# Side-chain substitutions in a minibinder against a Butyrivibrio histidine phosphatase family protein

The site on this target, a histidine phosphatase family protein from an unclassified Butyrivibrio, posed a problem of mixed chemistry. Histidines, arginines and exposed glycine backbone offered hydrogen bonds, while other parts of the surface were hydrophobic or acidic. A helical minibinder of 69 residues had to meet all of these on one face. All structures and binding effects were predicted from modelled interfaces, and none was measured.

Target sequence: MRLIFVRHGEPDYANDCLTENGKKQAINVAMRLKDEDISAIFSSPMGRARETASYTAKSHNLEIQNLDFMHEIDWGNKDKNIALFAHGGSGSIMFSHVLSLPFPFALTSMPYGVCSISIIDFTAQNGEMIIPRLELFNDMDHIESYKRETLHFEK

Starting binder sequence: SVTAEELLSLLSEIVSKEEAEELKDLIERFVDSGQATTALYAIKELKKDAPKYSFKTIKNSLEIFYDNQ

In silico complex, binder last:
């Protein structure tokens, strides 16, 4: 299984939807993902996340499944690609849990932008133990015109 | 549904009652924005390694978490 994680686009929090710029970001995500073999699309139930997912769902002819809890995802060894549309905070819970990282570290030292794409690969194994691999993190080439800089820490 | 009182009670298991009260406005913002359930999971993740985390780390983590939802 590969998990394709997308942080929702620029939010209009008052209306729980996307701004006009957020809609453009979400369309660019759908174009970036059009050739990915996605078998299922999950989204946070919040309108800003569902609207972000809607363009990818349309291009893949898939329904959006609401995901209230990350524990509902079967992280087992399945030969499927799934897309998950969620948030900057809830994504850090997922990265912390799946990659066995301290949660404050995932949250503060691994920022990712609105409509960024990150990918975790679950196909690698050591015996029966699944070895999650971070294939891609915070890819924003479809959103920004310059190359993404690596994270740096203030000393 | 998860309430601010329940979140503060869970938070009081990993910080002092006085420290949890200092975070009351932030916890209420989670609830008022419809994010009580996600706040619950964030506090549970902090609790996994809570003896390592200072109040400053817990406060900063919850603030950044809220700001990025």
């Amino acid at each position: 299984m590969r998990l394709i994680f997308v942080r929702h686009g620029e939010p209009d929090y008052a209306n729980d939807c996307l701004t006009e710029n957020g809609k453009k970001q979400a369309i660019n995500v759908a174009m970036r993902l059009k050739d990915e073999d996605i078998s299922a699309i999950f989204s946070s139930p919040m309108g800003r996340a569902r609207e972000t997912a809607s363009y990818t769902a349309k291009s893949h002819n898939l329904e959006i499944q609401n995901l209230d809890f990350m524990h509902e995802i079967d992280w087992g060894n399945k030969d499927k690609n799934i897309a998950l549309f969620a948030h900057g905070g809830s994504g850090s819970i997922m990265f912390s849990h799946v990659l066995s990282l301290p949660f404050p570290f995932a949250l503060t030292s691994m920022p990712y932008g609105v409509c960024s794409i990150s990918i975790i690969d679950f196909t690698a194994q050591n015996g029966e133990m699944i070895i999650p691999r971070l294939e891609l993190f915070n890819d924003m080439d479809h959103i920004e015109s310059y190359k993404r800089e690596t994270l740096h820490f203030e000393k | 549904s998860v309430t601010a009182e329940e979140l503060l009670s869970l938070l009081s298991e990993i910080v002092s009652k006085e420290e949890a009260e200092e975070l009351k406005d932030l916890i209420e913002r989670f609830v008022d924005s419809g994010q009580a359930t996600t706040a619950l999971y964030a506090i549970k993740e902090l609790k996994k390694d809570a003896p390592k985390y200072s109040f400053k780390t817990i406060k900063n983590s919850l603030e950044i978490f809220y700001d990025n939802q």

Each mutant was made from the running best, initially the starting design, and compared with it. Below, binder residues are spelled out and target residues take three-letter names.

## 1. Positions 42, 46 and 69

The first mutant changed alanine 42 to tyrosine, leucine 46 to arginine and glutamine 69 to asparagine. In the third helix, the alanine had packed on the target's Phe103, and the leucine on Phe103 and Pro104. The C-terminal glutamine had hydrogen-bonded through its backbone to His8, Arg48 and His87, and through its side chain to the backbone of Gly89 and Ser90.

The mutant was predicted to bind far less tightly than the running best, and could not be placed reliably. Crowding at Phe103, charge against a hydrophobic patch and a shortened terminal amide were all plausible causes.

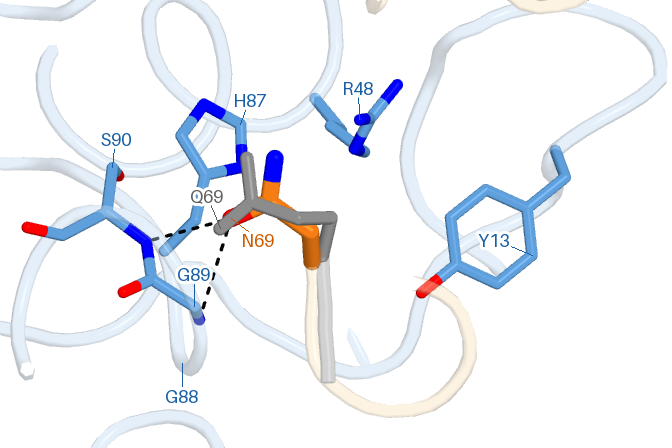
Glutamine 69 to asparagine near Arg48, His87 and Gly89, with the old side chain gray, the new one orange and target residues blue. Dashes in these pictures mark polar contacts in a single prediction; the description keeps to bonds found in a majority of the models.

## 2. Positions 33, 48 and 69

Serine 33 to phenylalanine and lysine 48 to serine accompanied glutamine 69 to asparagine. The serine had only grazed Met46, and the lysine His97, whereas the glutamine lay against His87 and Gly89.

Predicted target engagement was greatly reduced, again without a dependable pose. Suspicion fell on the shared asparagine, which may have been too short to reach the target's backbone.

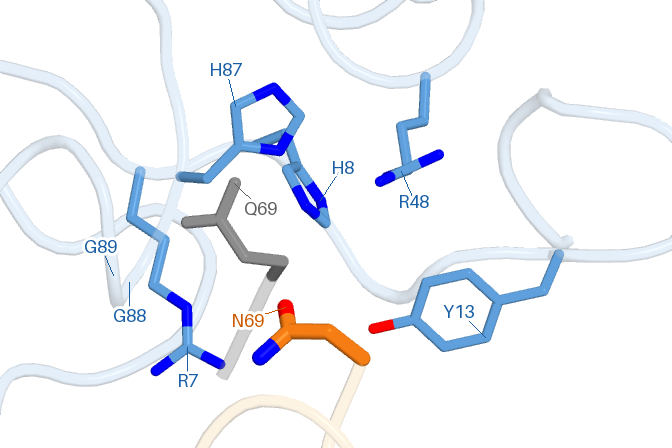
Glutamine 69 to asparagine, laid onto the earlier design's pose, near His8, Arg48 and His87.

## 3. Positions 53, 57 and 69

This mutant combined tyrosine 53 to aspartate, threonine 57 to valine and glutamine 69 to leucine. The first two had packed on Pro104, away from the glutamine's polar network.

Incorporating these substitutions reduced predicted affinity. Positions 53 and 57 lost steady contact, although the binder's aspartate 49 now reached Pro102 and Phe103. Leucine 69, with no polar side chain, made only backbone bonds to His8 and Tyr13. Either loss could have contributed.

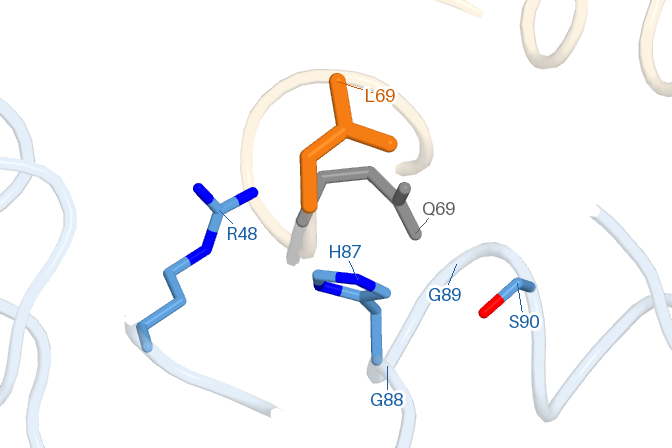
Glutamine 69 to leucine beside His87, Gly89 and Ser90.

## 4. Positions 37, 41 and 69

The substitutions were threonine 37 to lysine, tyrosine 41 to phenylalanine and glutamine 69 to proline. The threonine had touched Phe69, the tyrosine Phe69 and His71, and the glutamine the polar cluster around His87.

With these adopted, the target was expected to be held more weakly. Lysine 37 formed salt bridges with Asp68 and Glu72, and phenylalanine 41 kept its partners and added Ile93. Proline merely rested on Tyr13, however, and the binder's asparagine 68 left Gly88. The lost terminal bonds probably outweighed any gains.

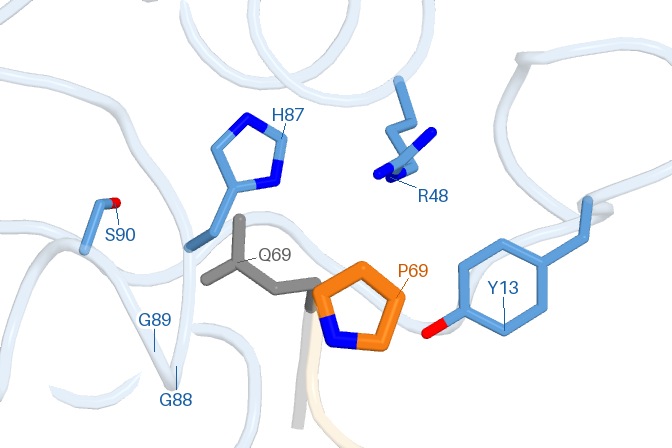
Glutamine 69 to proline near Tyr13, His87 and Gly88.

## 5. Positions 38 and 42

Threonine 38 to aspartate was paired with alanine 42 to valine. The threonine had brushed Ile93, and the alanine had packed on Phe103.

Per the model, recognition of the target probably remained about the same, and the pair was not kept. Valine still met Phe103, although phenylalanine 65 no longer did, and aspartate only skimmed Phe69. Position 42 apparently had room for a modest enlargement.

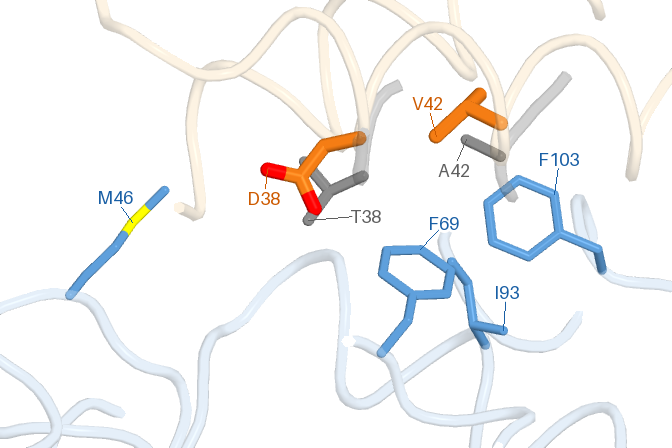
Alanine 42 to valine and threonine 38 to aspartate, with Phe69, Ile93 and Phe103.

## 6. Positions 38 and 69

Threonine 38 to valine was made with glutamine 69 to histidine, joining a marginal contact on Ile93 with the hydrogen-bonded terminus.

This mutant was predicted to bind much less tightly, and its placement was uncertain. Since position 38 had just tolerated a change, the histidine seemed the likelier cause, its rigid ring perhaps unable to mimic a flexible amide.

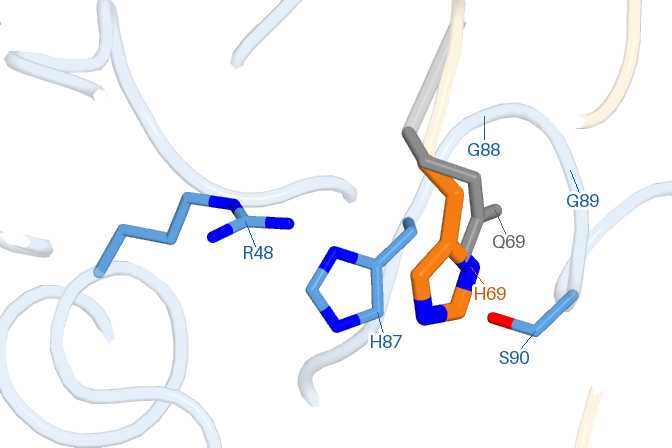
Glutamine 69 to histidine near Arg48, His87 and Ser90.

## 7. Positions 42 and 65

Here the substitutions were alanine 42 to glutamine and phenylalanine 65 to tyrosine. Both residues had touched Phe103, and the phenylalanine, in the fourth helix, also covered Gly89, Ile93 and Leu107.

Computed engagement fell below that of the running best. Both positions kept their partners and the tyrosine gained a hydrogen bond to the Ser90 backbone, but threonine 57 left Pro104. Larger, more polar groups may have fitted this hydrophobic patch poorly.

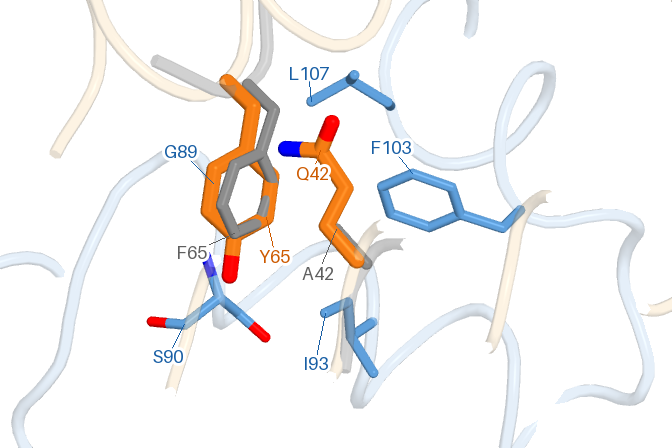
Phenylalanine 65 to tyrosine and alanine 42 to glutamine, with Ser90, Ile93 and Phe103.

## 8. Positions 37 and 65

Threonine 37 to lysine was combined with phenylalanine 65 to leucine. The threonine had packed on Phe69, and the phenylalanine on Gly89, Ile93, Phe103 and Leu107.

Incorporating the pair raised predicted affinity, and both were carried forward in the new running best. Lysine again bridged Asp68 and Glu72, while leucine kept all the old partners except Leu107. Nearby, alanine 42 now reached Ile93, glutamate 45 hydrogen-bonded to Ser96 and His97, and lysine 48 to His97. Charge pairing, closer seating around a smaller side chain, or both could have explained the gain.

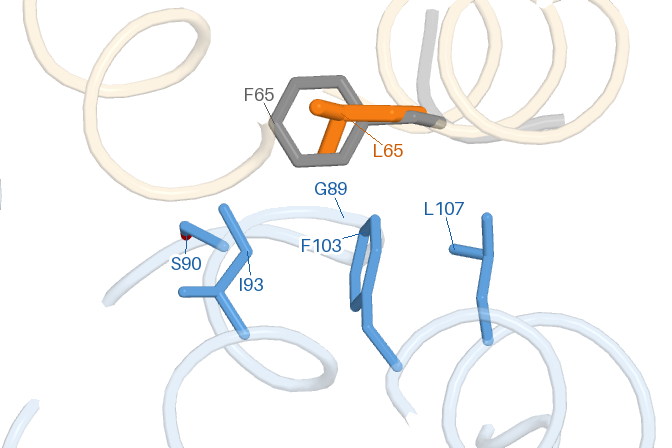
Phenylalanine 65 to leucine among Gly89, Ile93, Phe103 and Leu107.

## 9. Positions 42 and 69

Alanine 42 to methionine accompanied glutamine 69 to serine. The alanine had sat against Ile93 and Phe103, and the glutamine had reached the backbone of Gly89 and Ser90.

The modelled hold on the target was far weaker, and no credible pose emerged. Methionine may have overfilled its space, and serine probably lacked the glutamine's reach.

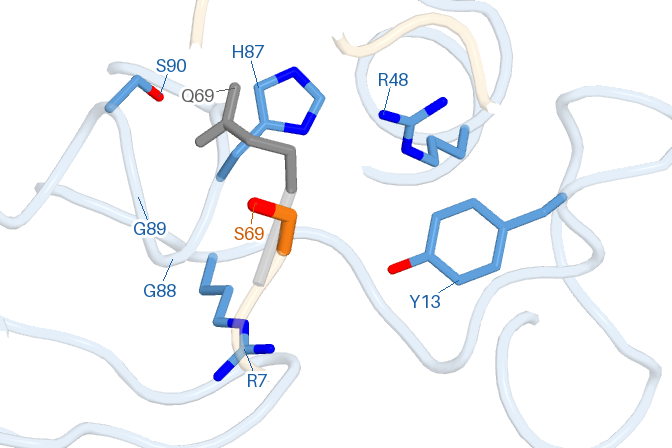
Glutamine 69 to serine near His87, Gly89 and Ser90.

## 10. Positions 38, 41 and 48

This mutant carried threonine 38 to lysine, tyrosine 41 to leucine and lysine 48 to threonine. The original residues had respectively grazed Ile93, packed on Phe69 and His71, and hydrogen-bonded to His97.

Per the model, recognition was probably impaired. Lysine 38 made only glancing contact, leucine 41 shifted to Ile93, and threonine 48 had no steady partner. Unchanged residues also lost interactions with Met46, Ser96 and Gly88, suggesting a general loosening.

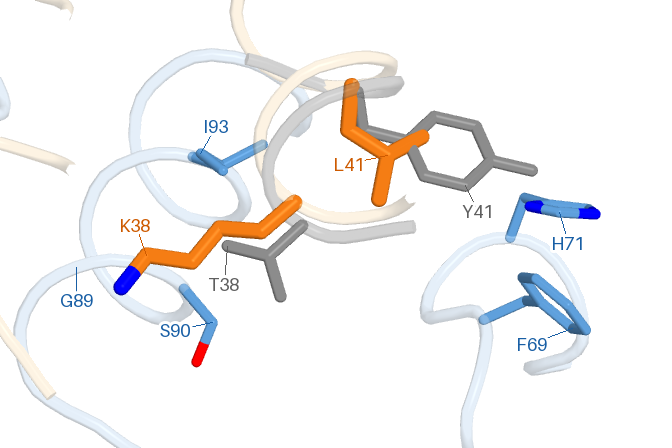
Tyrosine 41 to leucine and threonine 38 to lysine, with Phe69, His71 and Ile93.

## 11. Positions 34, 41 and 69

Glycine 34 to proline joined tyrosine 41 to methionine and glutamine 69 to arginine. The glycine had scarcely reached Met46, the tyrosine had lain on Phe69 and His71, and the glutamine on His87 and Gly89.

The mutant was expected to bind less tightly. Proline packed on Met46, but glutamine 35 lost that contact. Methionine, like leucine before it, moved to Ile93. Arginine kept backbone bonds to Arg48 and His87 but none to Gly89 or Ser90, and its charge may have been unwelcome near the target's Arg48.

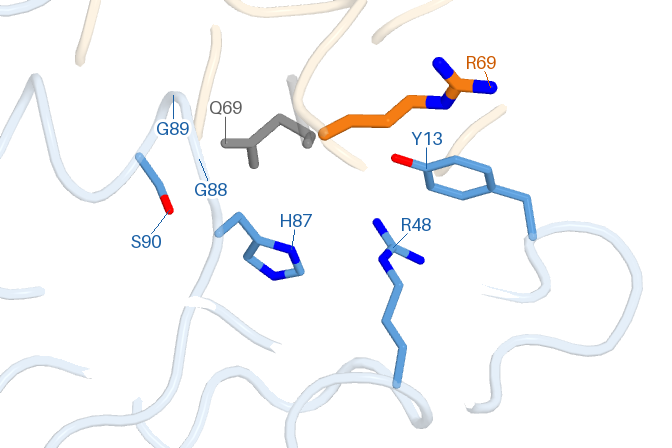
Glutamine 69 to arginine near Tyr13, Arg48 and His87.

## 12. Positions 41, 64 and 69

The substitutions were tyrosine 41 to phenylalanine, isoleucine 64 to lysine and glutamine 69 to tyrosine. The old residues had met Phe69 and His71, Leu107, and the His87 cluster, respectively.

Predicted engagement dropped sharply. Phenylalanine preserved the aromatic contacts, and lysine lay on Leu107 and Thr108. Tyrosine 69 packed on Met46 and His87, with a backbone bond to Tyr13 in place of the original network. That loss, or charge beside Leu107, probably did the damage.

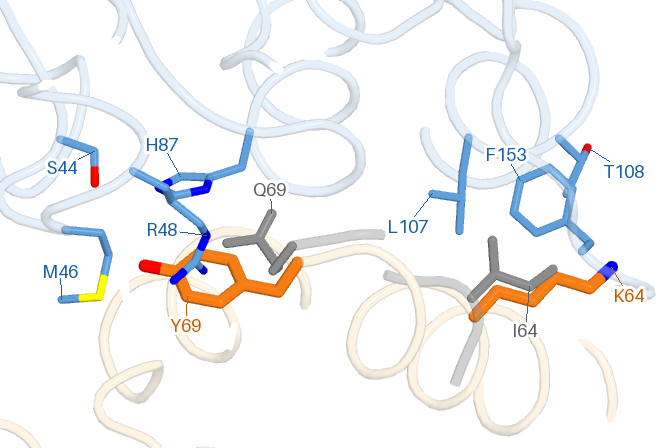
Glutamine 69 to tyrosine and isoleucine 64 to lysine, with Met46, His87 and Leu107.

## 13. Positions 35, 45 and 65

This mutant changed glutamine 35 to asparagine, glutamate 45 to glutamine and leucine 65 to tyrosine. The glutamine had packed on Met46, the glutamate had bonded to Ser96 and His97, and the leucine had touched Gly89, Ile93 and Phe103.

Together they greatly reduced predicted affinity. Asparagine 35 made only faint contact, and the hydrogen bonds from positions 45 and 48 disappeared. Tyrosine spread onto Ser90 and Leu107, but its bulk may have kept the neighbouring helix from His97, or the missing carboxylate may have mattered directly.

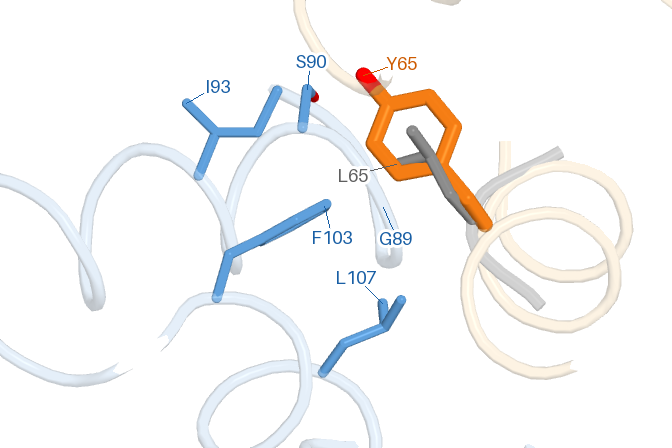
Leucine 65 to tyrosine among Ser90, Ile93, Phe103 and Leu107.

## 14. Positions 37, 45 and 49

Lysine 37 to tyrosine, glutamate 45 to threonine and aspartate 49 to methionine were introduced together. The lysine had bridged Asp68 and Glu72, the glutamate had bonded to Ser96 and His97, and the aspartate had brushed Pro102.

The target was predicted to be held much more weakly, with no trustworthy pose. Removing both polar anchors from the third helix was the likeliest explanation.

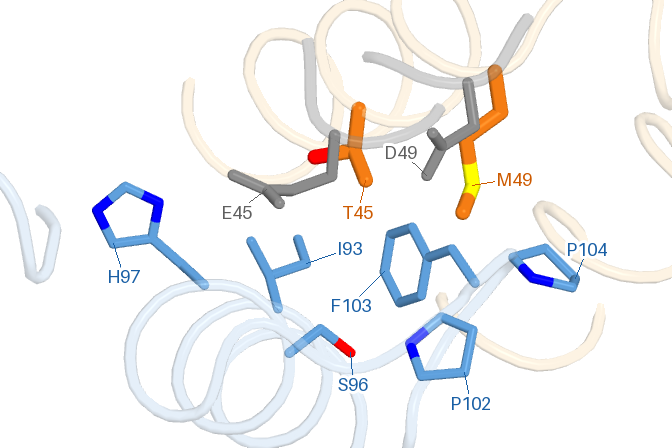
Glutamate 45 to threonine and aspartate 49 to methionine, with Ser96, His97 and Pro102.

## 15. Positions 41 and 65

Tyrosine 41 to methionine was paired with leucine 65 to serine. The tyrosine had covered Phe69 and His71, and the leucine Gly89, Ile93 and Phe103.

Per the model, recognition was probably severely impaired, and the binder could not be positioned with confidence. Methionine 41 had allowed a pose in mutant 11, which cast suspicion on serine, too small and polar to cover this patch.

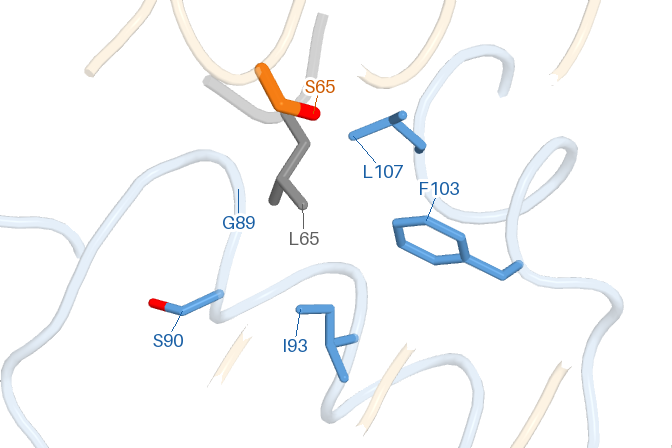
Leucine 65 to serine, laid onto the earlier design's pose, near Gly89, Ile93 and Phe103.

## 16. Positions 41 and 53

Tyrosine 41 to asparagine came with tyrosine 53 to lysine. The first ring had packed on Phe69 and His71, and the second on Pro104.

The mutant was predicted to bind less tightly than the running best. Asparagine retained Phe69 but lost His71, while lysine still touched Pro104. Neither presumably replaced the broad packing surface of a ring.

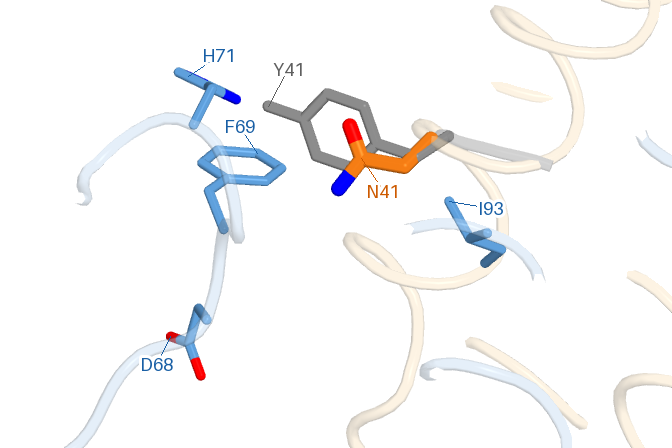
Tyrosine 41 to asparagine beside Phe69 and His71.

## 17. Positions 46, 64 and 69

The substitutions were leucine 46 to valine, isoleucine 64 to valine and glutamine 69 to glutamate. The leucine had touched Phe103 and Pro104, the isoleucine Leu107, and the glutamine the His87 cluster.

Computed engagement was greatly reduced. Valine 46 lost Pro104, but valine 64 added Phe153, and glutamate kept the terminal network with a further bond to Ser90. The contacts did not explain so large a fall, though burying a charge may have been costly.

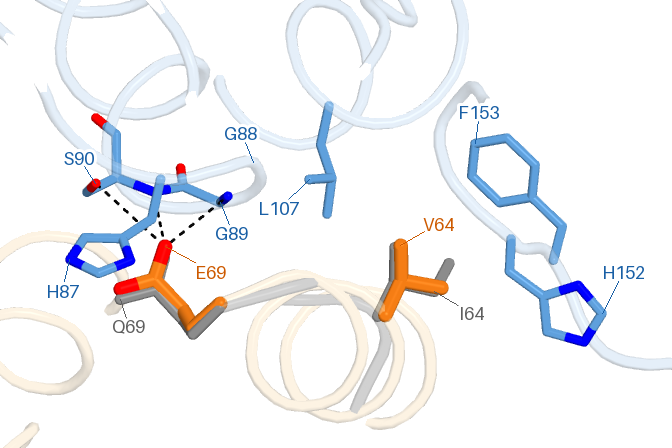
Glutamine 69 to glutamate and isoleucine 64 to valine, with His87, Ser90, Leu107 and Phe153.

## 18. Positions 51, 67 and 68

This mutant combined proline 51 to glutamate, aspartate 67 to tyrosine and asparagine 68 to serine. Only the asparagine had steadily touched the target, packing on Gly88 and forming backbone-to-backbone bonds with Gly88 and Gly89.

Incorporating these substitutions raised predicted affinity, and all three passed into the running best. Serine kept the backbone bond to Gly88 and bonded to the Gly89 backbone through its hydroxyl, while positions 51 and 67 remained out of contact. A short polar group may have suited the glycines, or removing proline may have steadied the third helix; the effects were not separated.

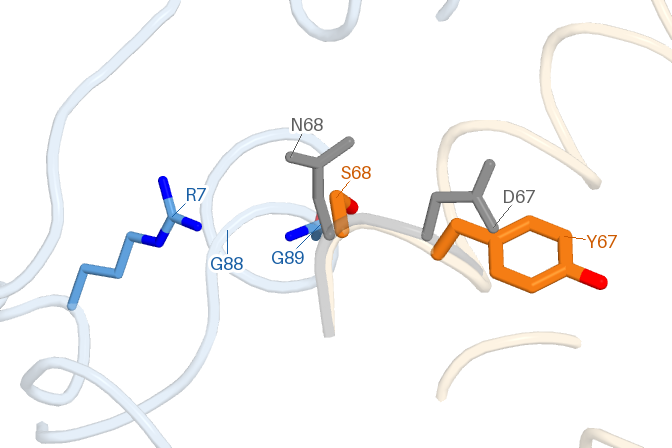
Asparagine 68 to serine and aspartate 67 to tyrosine, with Arg7, Gly88 and Gly89.

## 19. Positions 41, 68 and 69

Tyrosine 41 to phenylalanine accompanied serine 68 to asparagine, a reversion, and glutamine 69 to tyrosine. The tyrosine had packed on Phe69 and His71, while the other two had bonded to the target's backbone from Gly88 to Ser90.

With these adopted, the expected hold on the target was weaker. Phenylalanine kept its partners, but asparagine moved to Leu151 and His152, and lysine 37 lost Glu72. Tyrosine 69 packed on Gly88, Gly89 and Leu107 without hydrogen bonds, which probably left the terminus poorly anchored.

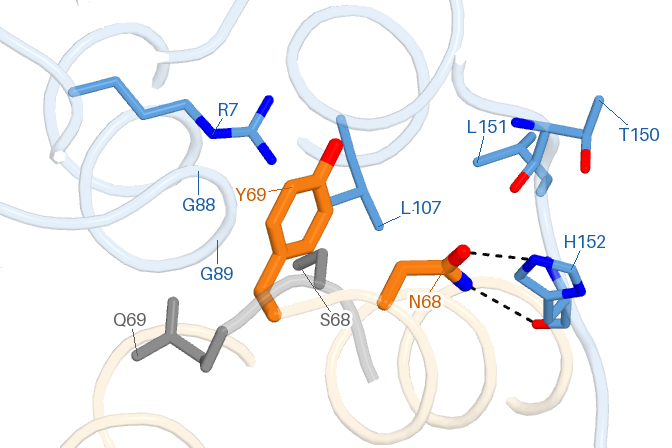
Glutamine 69 to tyrosine and serine 68 to asparagine, with Gly88, Leu107, Leu151 and His152.

## The final design and the preferences of the site

Mutant 18 was the best overall, with a confidently modelled interface and predicted binding far better than that of the starting design. It carried threonine 37 to lysine, proline 51 to glutamate, phenylalanine 65 to leucine, aspartate 67 to tyrosine and asparagine 68 to serine.

Final binder sequence: SVTAEELLSLLSEIVSKEEAEELKDLIERFVDSGQAKTALYAIKELKKDAEKYSFKTIKNSLEILYYSQ

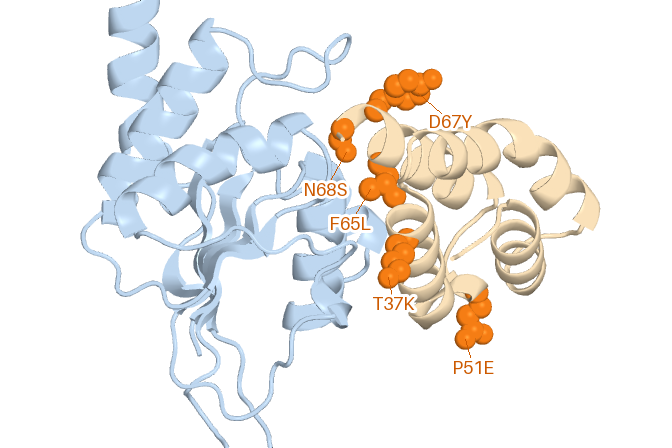
The final complex, with the target pale blue, the binder pale orange and side chains that differ from the start as orange spheres.

Because substitutions were always made in groups, preferences at single positions remained inferences. The predictions most consistently favored the binder's terminal glutamine 69, with its backbone bonded to the target's His8, Arg48 and His87 and its neutral amide reaching Gly89 and Ser90. Every mutant that replaced it fared worse. Beside it, they favored a short polar residue such as serine 68 against Gly88 and Gly89.

Over the hydrophobic surface of Ile93, Phe103, Pro104 and Leu107, the predictions favored a small residue at 42, leucines at 46 and 65, tyrosine at 53 and isoleucine at 64. Elsewhere they favored an aromatic ring at 41 against Phe69 and His71, lysine at 37 opposite Asp68 and Glu72, glutamate at 45 for Ser96 and His97, and lysine at 48 for His97. They weighed against large side chains at 42, tyrosine or serine at 65, and any trade of the terminal hydrogen bonds for packing alone.